Tuning a minibinder against an archaeal phosphoribosyl-ATP pyrophosphatase

The target, phosphoribosyl-ATP pyrophosphatase: MRTDVSIIREVYDVIEDRKKNPKKGSYVCSLLSDANGRILKKIEEESGELIMAAKSGDRKDIIHESADLIFHTLVVLAANDIPLEDVLNELKSRRDYNCRRKE

The starting 91-residue binder: SRKDKERLIRILRRILANAAEEDPQEVLHALLEVLEEAEKKGVLSPKQARRKKSFVNMLDFWVGSPEMSDEEALERIRELIRAIIELIRRN

The two are predicted to dock like this:
């Protein structure tokens, strides 16, 4: 059965909930509160792992590392108070760029 | 070593046996500690340990959300512990 892209919205909403309702010991909360830049280190790590997976052509590794990178990107958005919709609208805007009135 | 494997499996079996009586978050934290030790001792490769830690962290993420009941959380935690035990045995 085909998985709907709504799972990305579900994940983002849970991240937002954890930001508003922090839980002691939660992995996501530790990333959201991180004075040490742990989330940025995770982005660097996951990006490198995806690159290596792509070079090897290992399908399962590519899937796993892509999911990890997507997840942590959503955490970055929430940590910076950027609504998921802003990123989605940016992508949509690029699709329509040639037809937009100049602003 | 074989002794390291046997020790880690005993710890995991004890965690598994007590999981129903513990806070799910504390169980998941204990699993992260076991995975860190398994990597340090060479019982799991860095890749194996990283992959299992990712599953632990993702389960931690869903525990307590409306999408996962307490009963489902316990079932998923037990499955993960058994998978870690089996992975250690195969190595």
């Amino acid at each position: 059965m085909r998985t709907d892209v709504s799972i990305i919205r579900e994940v983002y909403d849970v991240i937002e909930d954890r930001k508003k309702n922090p839980k002691k010991g939660s992995y996501v909360c530790s990333l959201l509160s991180d004075a040490n830049g742990r989330i940025l280190k995770k982005i660097e790590e996951e990006s490198g792992e995806l690159i290596m997976a792509a070079k090897s052509g290992d399908r399962k590794d590519i899937i796993h590392e892509s999911a990890d990178l997507i997840f942590h990107t959503l955490v970055v958005l929430a940590a910076n108070d950027i609504p998921l919709e802003d990123v989605l609208n940016e992508l949509k805007s690029r699709r329509d760029y040639n037809c937009r009135r100049k602003e | 070593s074989r002794k390291d494997k046997e020790r880690l499996i005993r710890i995991l079996r004890r965690i598994l046996a007590n999981a129903a009586e513990e806070d799910p978050q504390e169980v998941l934290h204990a699993l992260l500690e076991v995975l860190e030790e398994a990597e340090k001792k060479g019982v799991l490769s860095p890749k194996q340990a990283r992959r299992k830690k990712s599953f632990v962290n993702m389960l931690d993420f869903w525990v307590g959300s409306p999408e996962m009941s307490d009963e489902e959380a316990l079932e998923r935690i037990r499955e993960l512990i058994r998978a870690i035990i089996e992975l250690i045995r195969r190595n």

The site combined a largely hydrophobic patch (target Ile7, Val11, Val14, Val28 and Phe71), an acidic stretch (Glu46, Glu49, Asp61, Glu65 and Asp68) and a loop from Lys23 to Ser26. The binder met it mainly with its third helix and the following loop. All structures and effects of sequence changes here were computed, not measured.

1. For E67F, predicted binding was higher. The binder's Glu67 had sat near the like-charged target Glu10, whereas Phe67 packed against Glu10 and Val14, and binder Trp62 also reached Val14. Trading repulsion for hydrophobic contact probably helped. This candidate became the current lead.

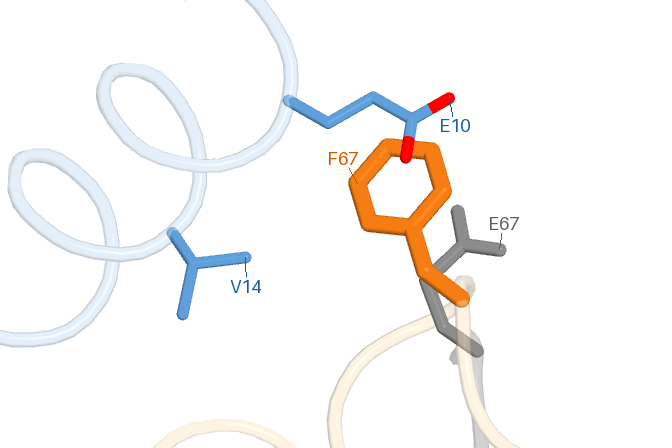
E67F beside target Glu10 and Val14, with the old side chain gray, the new one orange and target residues blue. Throughout, dashed lines are the polar contacts of just the one model drawn; the discussion ignores those that don't recur across predictions.

2. The candidate with H29A, S54K and S65M fell far below the current lead in predicted binding. The binder's His29 had hydrogen-bonded to the target's Gly25 backbone, its Ser54 to Asp68, and its Ser65 had rested on Val14. The variant could not be placed reliably, so the cause stayed unclear.

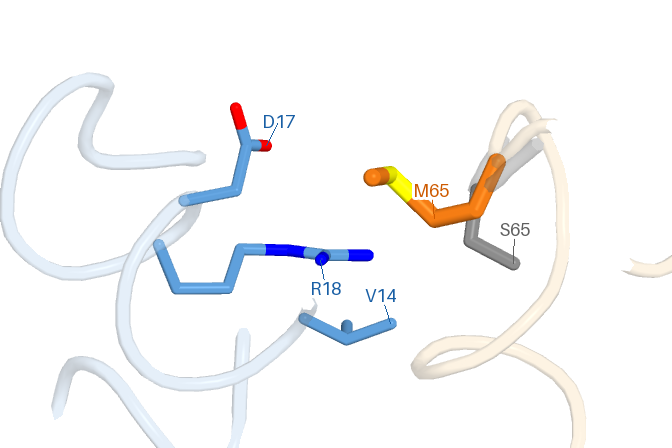
S65M with target Val14, Asp17 and Arg18.

3. The S54A, F55L, N57D variant was predicted to lose affinity. Binder Ala54 could not hydrogen-bond to target Asp68, Leu55 lost a faint contact with His64, and Asp57 still lay against Tyr27. Elsewhere, binder Arg50 lost target Glu46, and binder Asp60 exchanged the Tyr27 backbone for a salt bridge with Lys23. The lost polar bonds may have mattered.

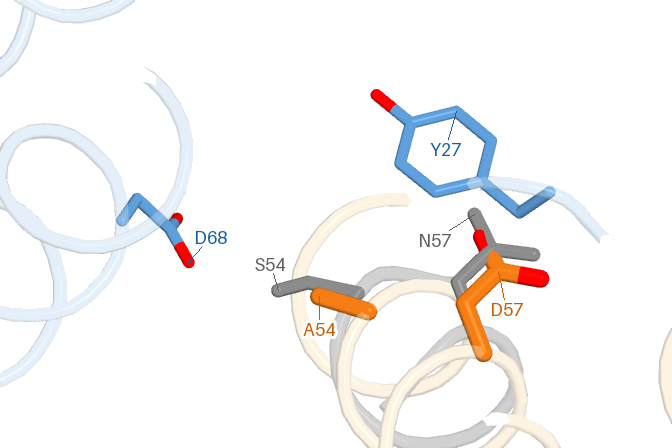
S54A and N57D with target Tyr27 and Asp68.

4. What Q25N did, basically, was leave predicted binding as it was. The binder's Gln25 had only grazed target Lys23. The shorter Asn25 hydrogen-bonded to it, but an exposed bond competes with water and may be worth little. The change was not kept.

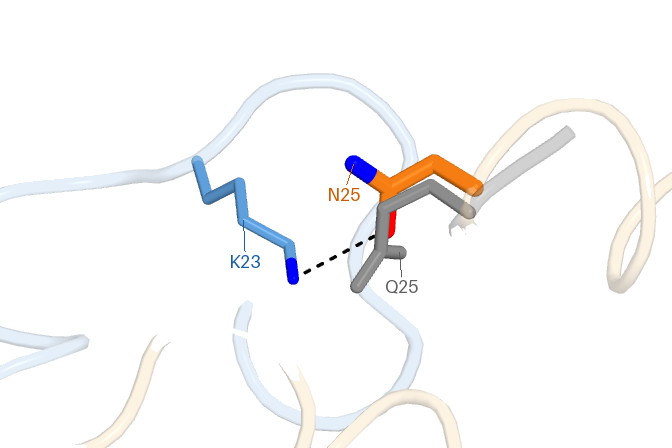
Q25N beside target Lys23.

5. With Q25F and D60N, modelled binding rose. Binder Phe25 packed against target Lys23 and Gly25. Binder Asn60 kept the bond to the Tyr27 backbone, added one to Gly25's and nestled against Ser26 and Tyr27. The closer grip on this loop apparently outweighed binder Trp62 slipping off Glu10 and Val14. Both changes joined the current lead, their separate contributions unknown.

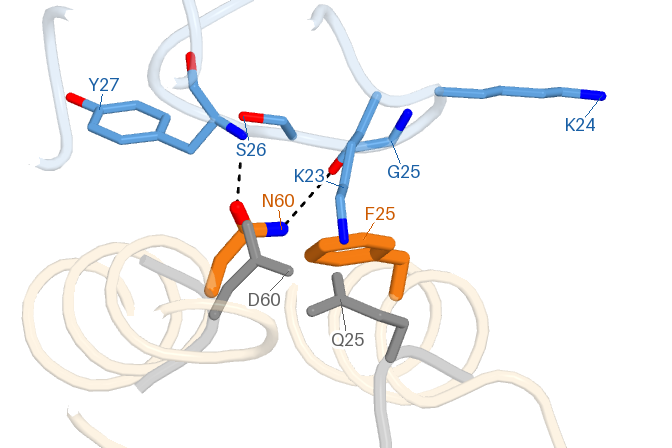
D60N and Q25F along the target's Lys23 to Tyr27 segment.

6. Together, R51S, F55L and F67M trailed the current lead by a wide predicted margin. Binder Ser51 gave up arginine's salt bridge with target Asp61, both it and Leu55 only brushed His64, and Met67 kept Glu10 but lost Val14. Charge pairing and packing thinned at once, so no single change could be blamed.

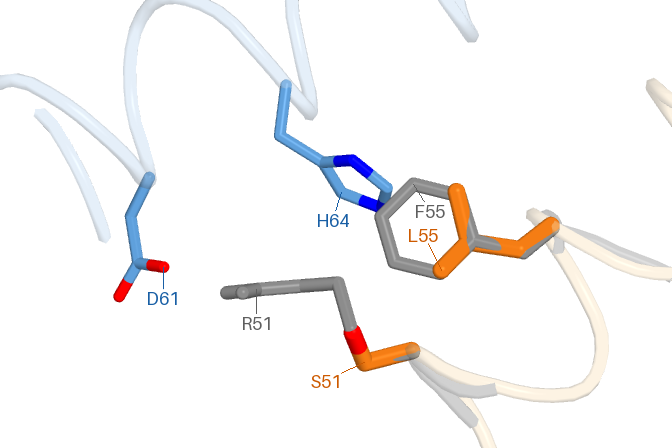
R51S and F55L with target Asp61 and His64.

7. The R50Y, S54N, S65N variant was expected to lose much affinity. The binder's Arg50 had formed salt bridges with target Glu46, Glu49 and Glu65, while Tyr50 offered only hydrogen bonds and packing. Binder Asn54 gained bonds to Lys42 and Glu46, and Asn65 left Val14. Neutral bonds seemed a poor substitute for positive charge among these acids.

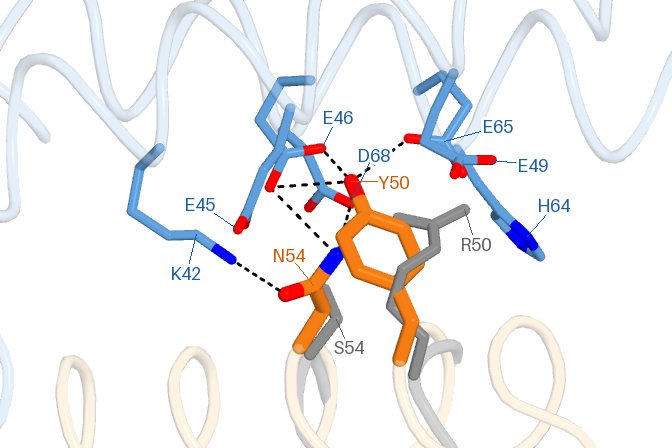
R50Y and S54N with target Lys42, Glu46, Glu49, Glu65 and Asp68.

8. The effect of K47R, F61V and P66E was to boost predicted binding. Binder Arg47 kept the salt bridge with target Asp61, and Glu66, like the proline, made no lasting contact. The smaller Val61 let go of Val11 and Ile15 but held Val14, Val28 and Phe71. Binder Trp62 regained Glu10 and Val14, perhaps because it had more room. All three changes entered the current lead.

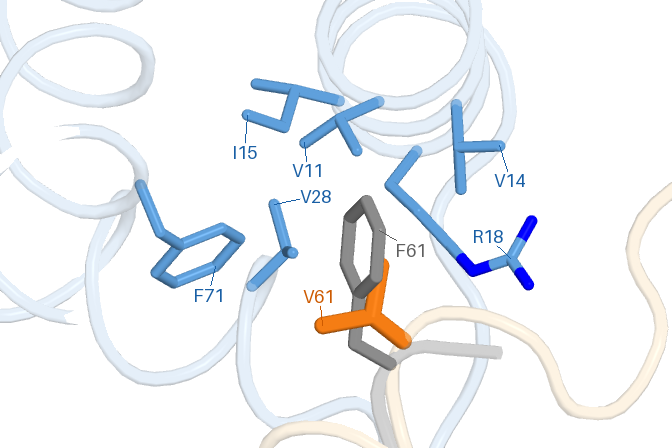
F61V among target Val11, Val14, Ile15, Arg18, Val28 and Phe71.

9. For R50W, N57L and M58Y, computed binding was far lower. Binder Trp50 lost arginine's salt bridges, and Tyr58 lost methionine's contact with target Phe71, although Leu57 stayed on Tyr27. Bulky rings may have suited neither the acidic stretch nor the edge of the hydrophobic patch.

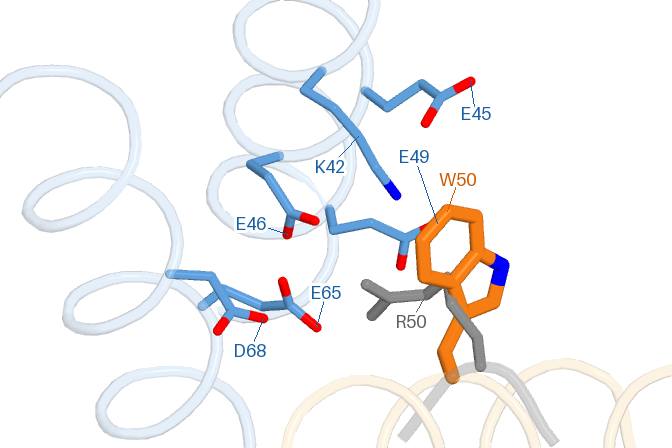
R50W with target Glu46, Glu49, Glu65 and their neighbors.

10. On its own, S54K underperformed the current lead in the prediction. Binder Lys54 replaced serine's hydrogen bond to target Asp68 with salt bridges to Glu46, Glu65 and Asp68, while binder Arg51 lost Glu65. The contacts looked favorable and did not explain the decline, though the lysine may have crowded neighboring arginines.

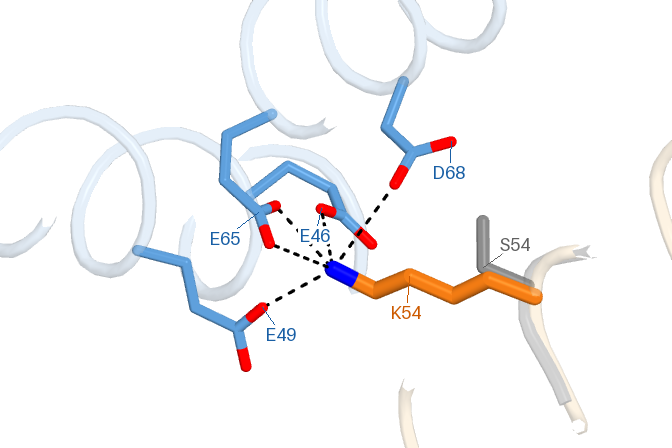
S54K among target Glu46, Glu49, Glu65 and Asp68.

11. The R51S, V63I variant was predicted to shed affinity. Binder Ile63 preserved the bond to target Arg18, which used the backbone rather than the side chain. Ser51 lost the salt bridges with Asp61 and Glu65 and most contact with His64, making it the likelier cause.

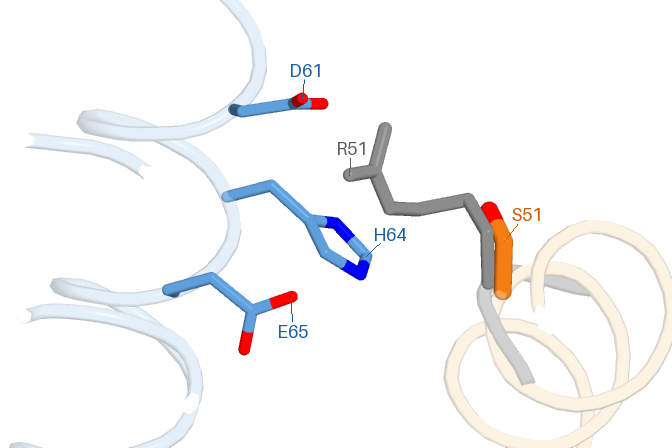
R51S with target Asp61, His64 and Glu65.

12. What R50D, R51Q and N60D did was sharply reduce modelled binding. Binder Asp50 put negative charge beside target Glu49, and Gln51 managed only a hydrogen bond to Asp61. Binder Asp60 gained a salt bridge with Arg18 but lost the Gly25 backbone. That new pairing presumably could not offset removing both arginines.

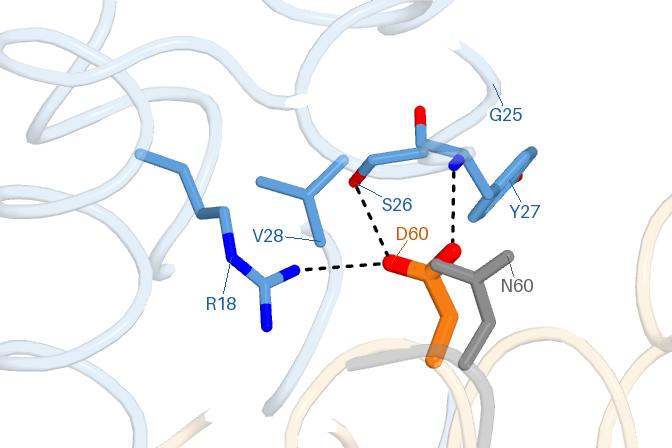
N60D with target Arg18, Gly25, Ser26 and Tyr27.

13. With F25Q, M58Y and F67G, expected binding dropped steeply. Binder Gln25 only skimmed the target loop that phenylalanine had covered, and Gly67 had no side chain to offer Glu10 and Val14. Binder Tyr58 did pack against Val11 and Phe71 here, so the lost phenylalanines were plausible causes, though tyrosine was not cleared.

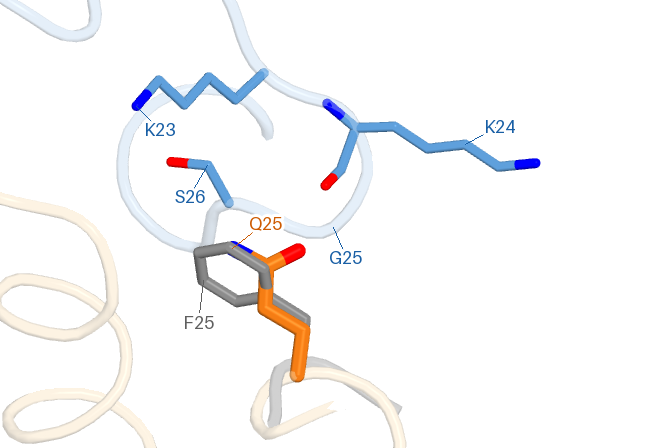
F25Q beside target Lys23, Lys24, Gly25 and Ser26.

14. The pair M58L and W62L stood far behind the current lead in predicted binding. The binder's Met58 had rested on target Phe71, and its Trp62 had spanned Ile7, Glu10, Val11 and Val14. No dependable placement emerged, but leucine may simply have been too small to replace tryptophan's broad ring.

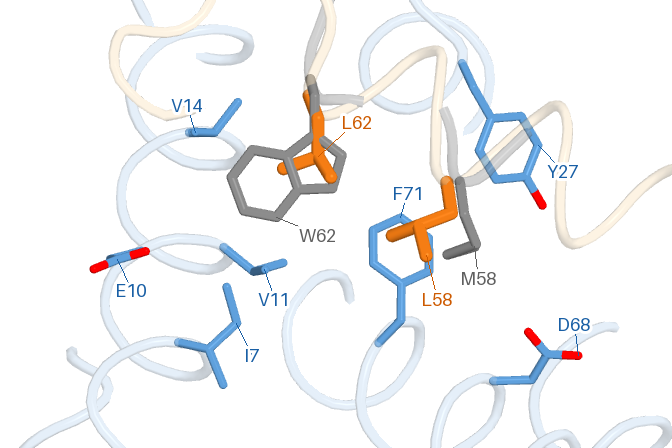
W62L and M58L with target Ile7, Glu10, Val11, Val14 and Phe71.

15. The R47N, R50S, V61R variant was expected to give up much affinity. It removed binder arginines that had paired with target acids and put a charge where Val61 had met Val14, Val28 and Phe71. Either could have been costly, but the modelled complex was too uncertain to say.

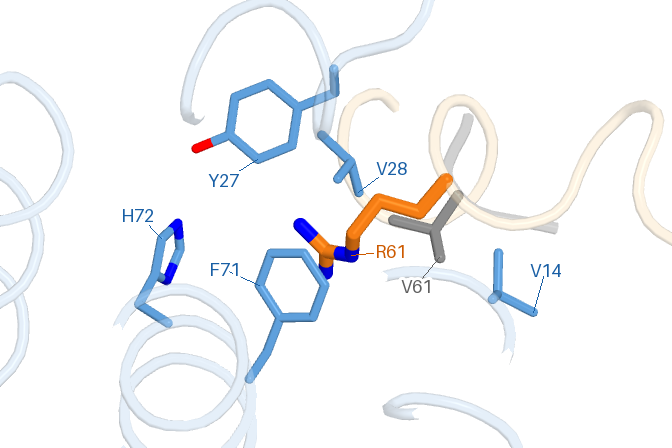
V61R, laid onto the earlier design's pose, with target Val14, Val28 and Phe71.

16. The result of R50F and F67W was weaker predicted binding. Binder Trp67 covered target Glu10 and Val14 as phenylalanine had. Phe50 still leaned on Glu49 but could form no salt bridges, which again pointed to the value of charge there.

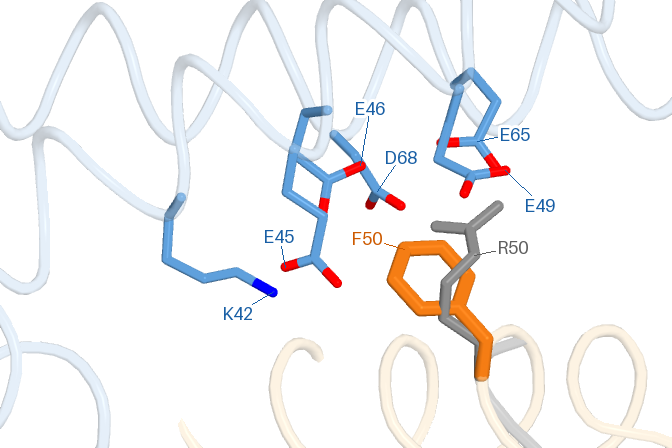
R50F with target Glu46, Glu49, Glu65 and nearby residues.

17. For F55Q, computed binding held steady. Binder Gln55 lost phenylalanine's packing on target His64, binder His29 left Gly25, and binder Arg51 lost Glu65. These contacts therefore seemed dispensable, but the change was not carried forward.

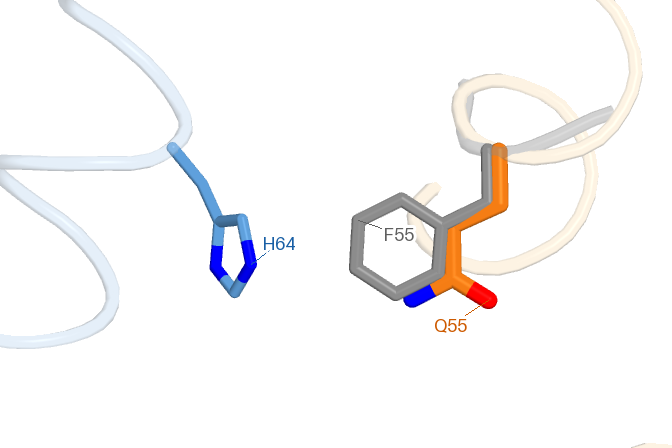
F55Q beside target His64.

18. The set N57Y, W62V and S65A fell well short of the current lead, with a large predicted loss. The binder's Asn57 had packed on target Tyr27, its Ser65 on Val14 and its Trp62 across the hydrophobic patch. The new placement was unreliable, as in candidate 14, which had also shrunk Trp62.

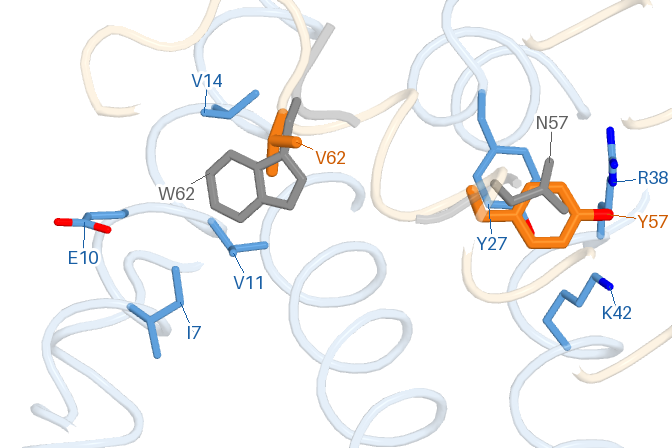
W62V and N57Y with target Ile7, Glu10, Val11, Val14 and Tyr27.

The overall best was candidate 8, carrying Q25F, K47R, D60N, F61V, P66E and E67F. It had a confidently modelled interface and far better predicted binding than the start.

Its sequence: SRKDKERLIRILRRILANAAEEDPFEVLHALLEVLEEAEKKGVLSPRQARRKKSFVNMLNVWVGSEFMSDEEALERIRELIRAIIELIRRN

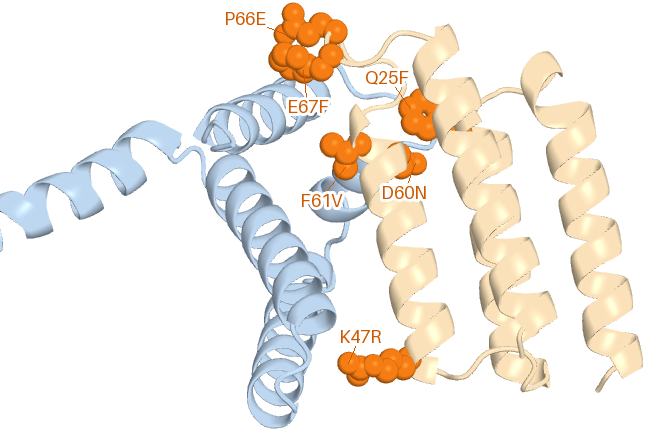
The final complex, with the target pale blue, the binder pale orange and side chains that differ from the start as orange spheres.

Against the target's acidic stretch, the predictions favored arginine at binder positions 50 and 51, lysine or arginine at 47, and a small serine at 54 bonding to Asp68. On the hydrophobic patch they favored binder Met58, a compact Val61 and a broad Trp62, with Phe67 covering target Glu10 and Val14. At the target's loop they favored binder Phe25 together with Asn60, whose amide bonded to the backbone. Binder position 55 tolerated glutamine.

The predictions argued against acids facing target acids, removing the charge at binder 50 or 51, shrinking Trp62 and adding lysine at 54. Most of these preferences came from combined changes, and only E67F was predicted to help in isolation.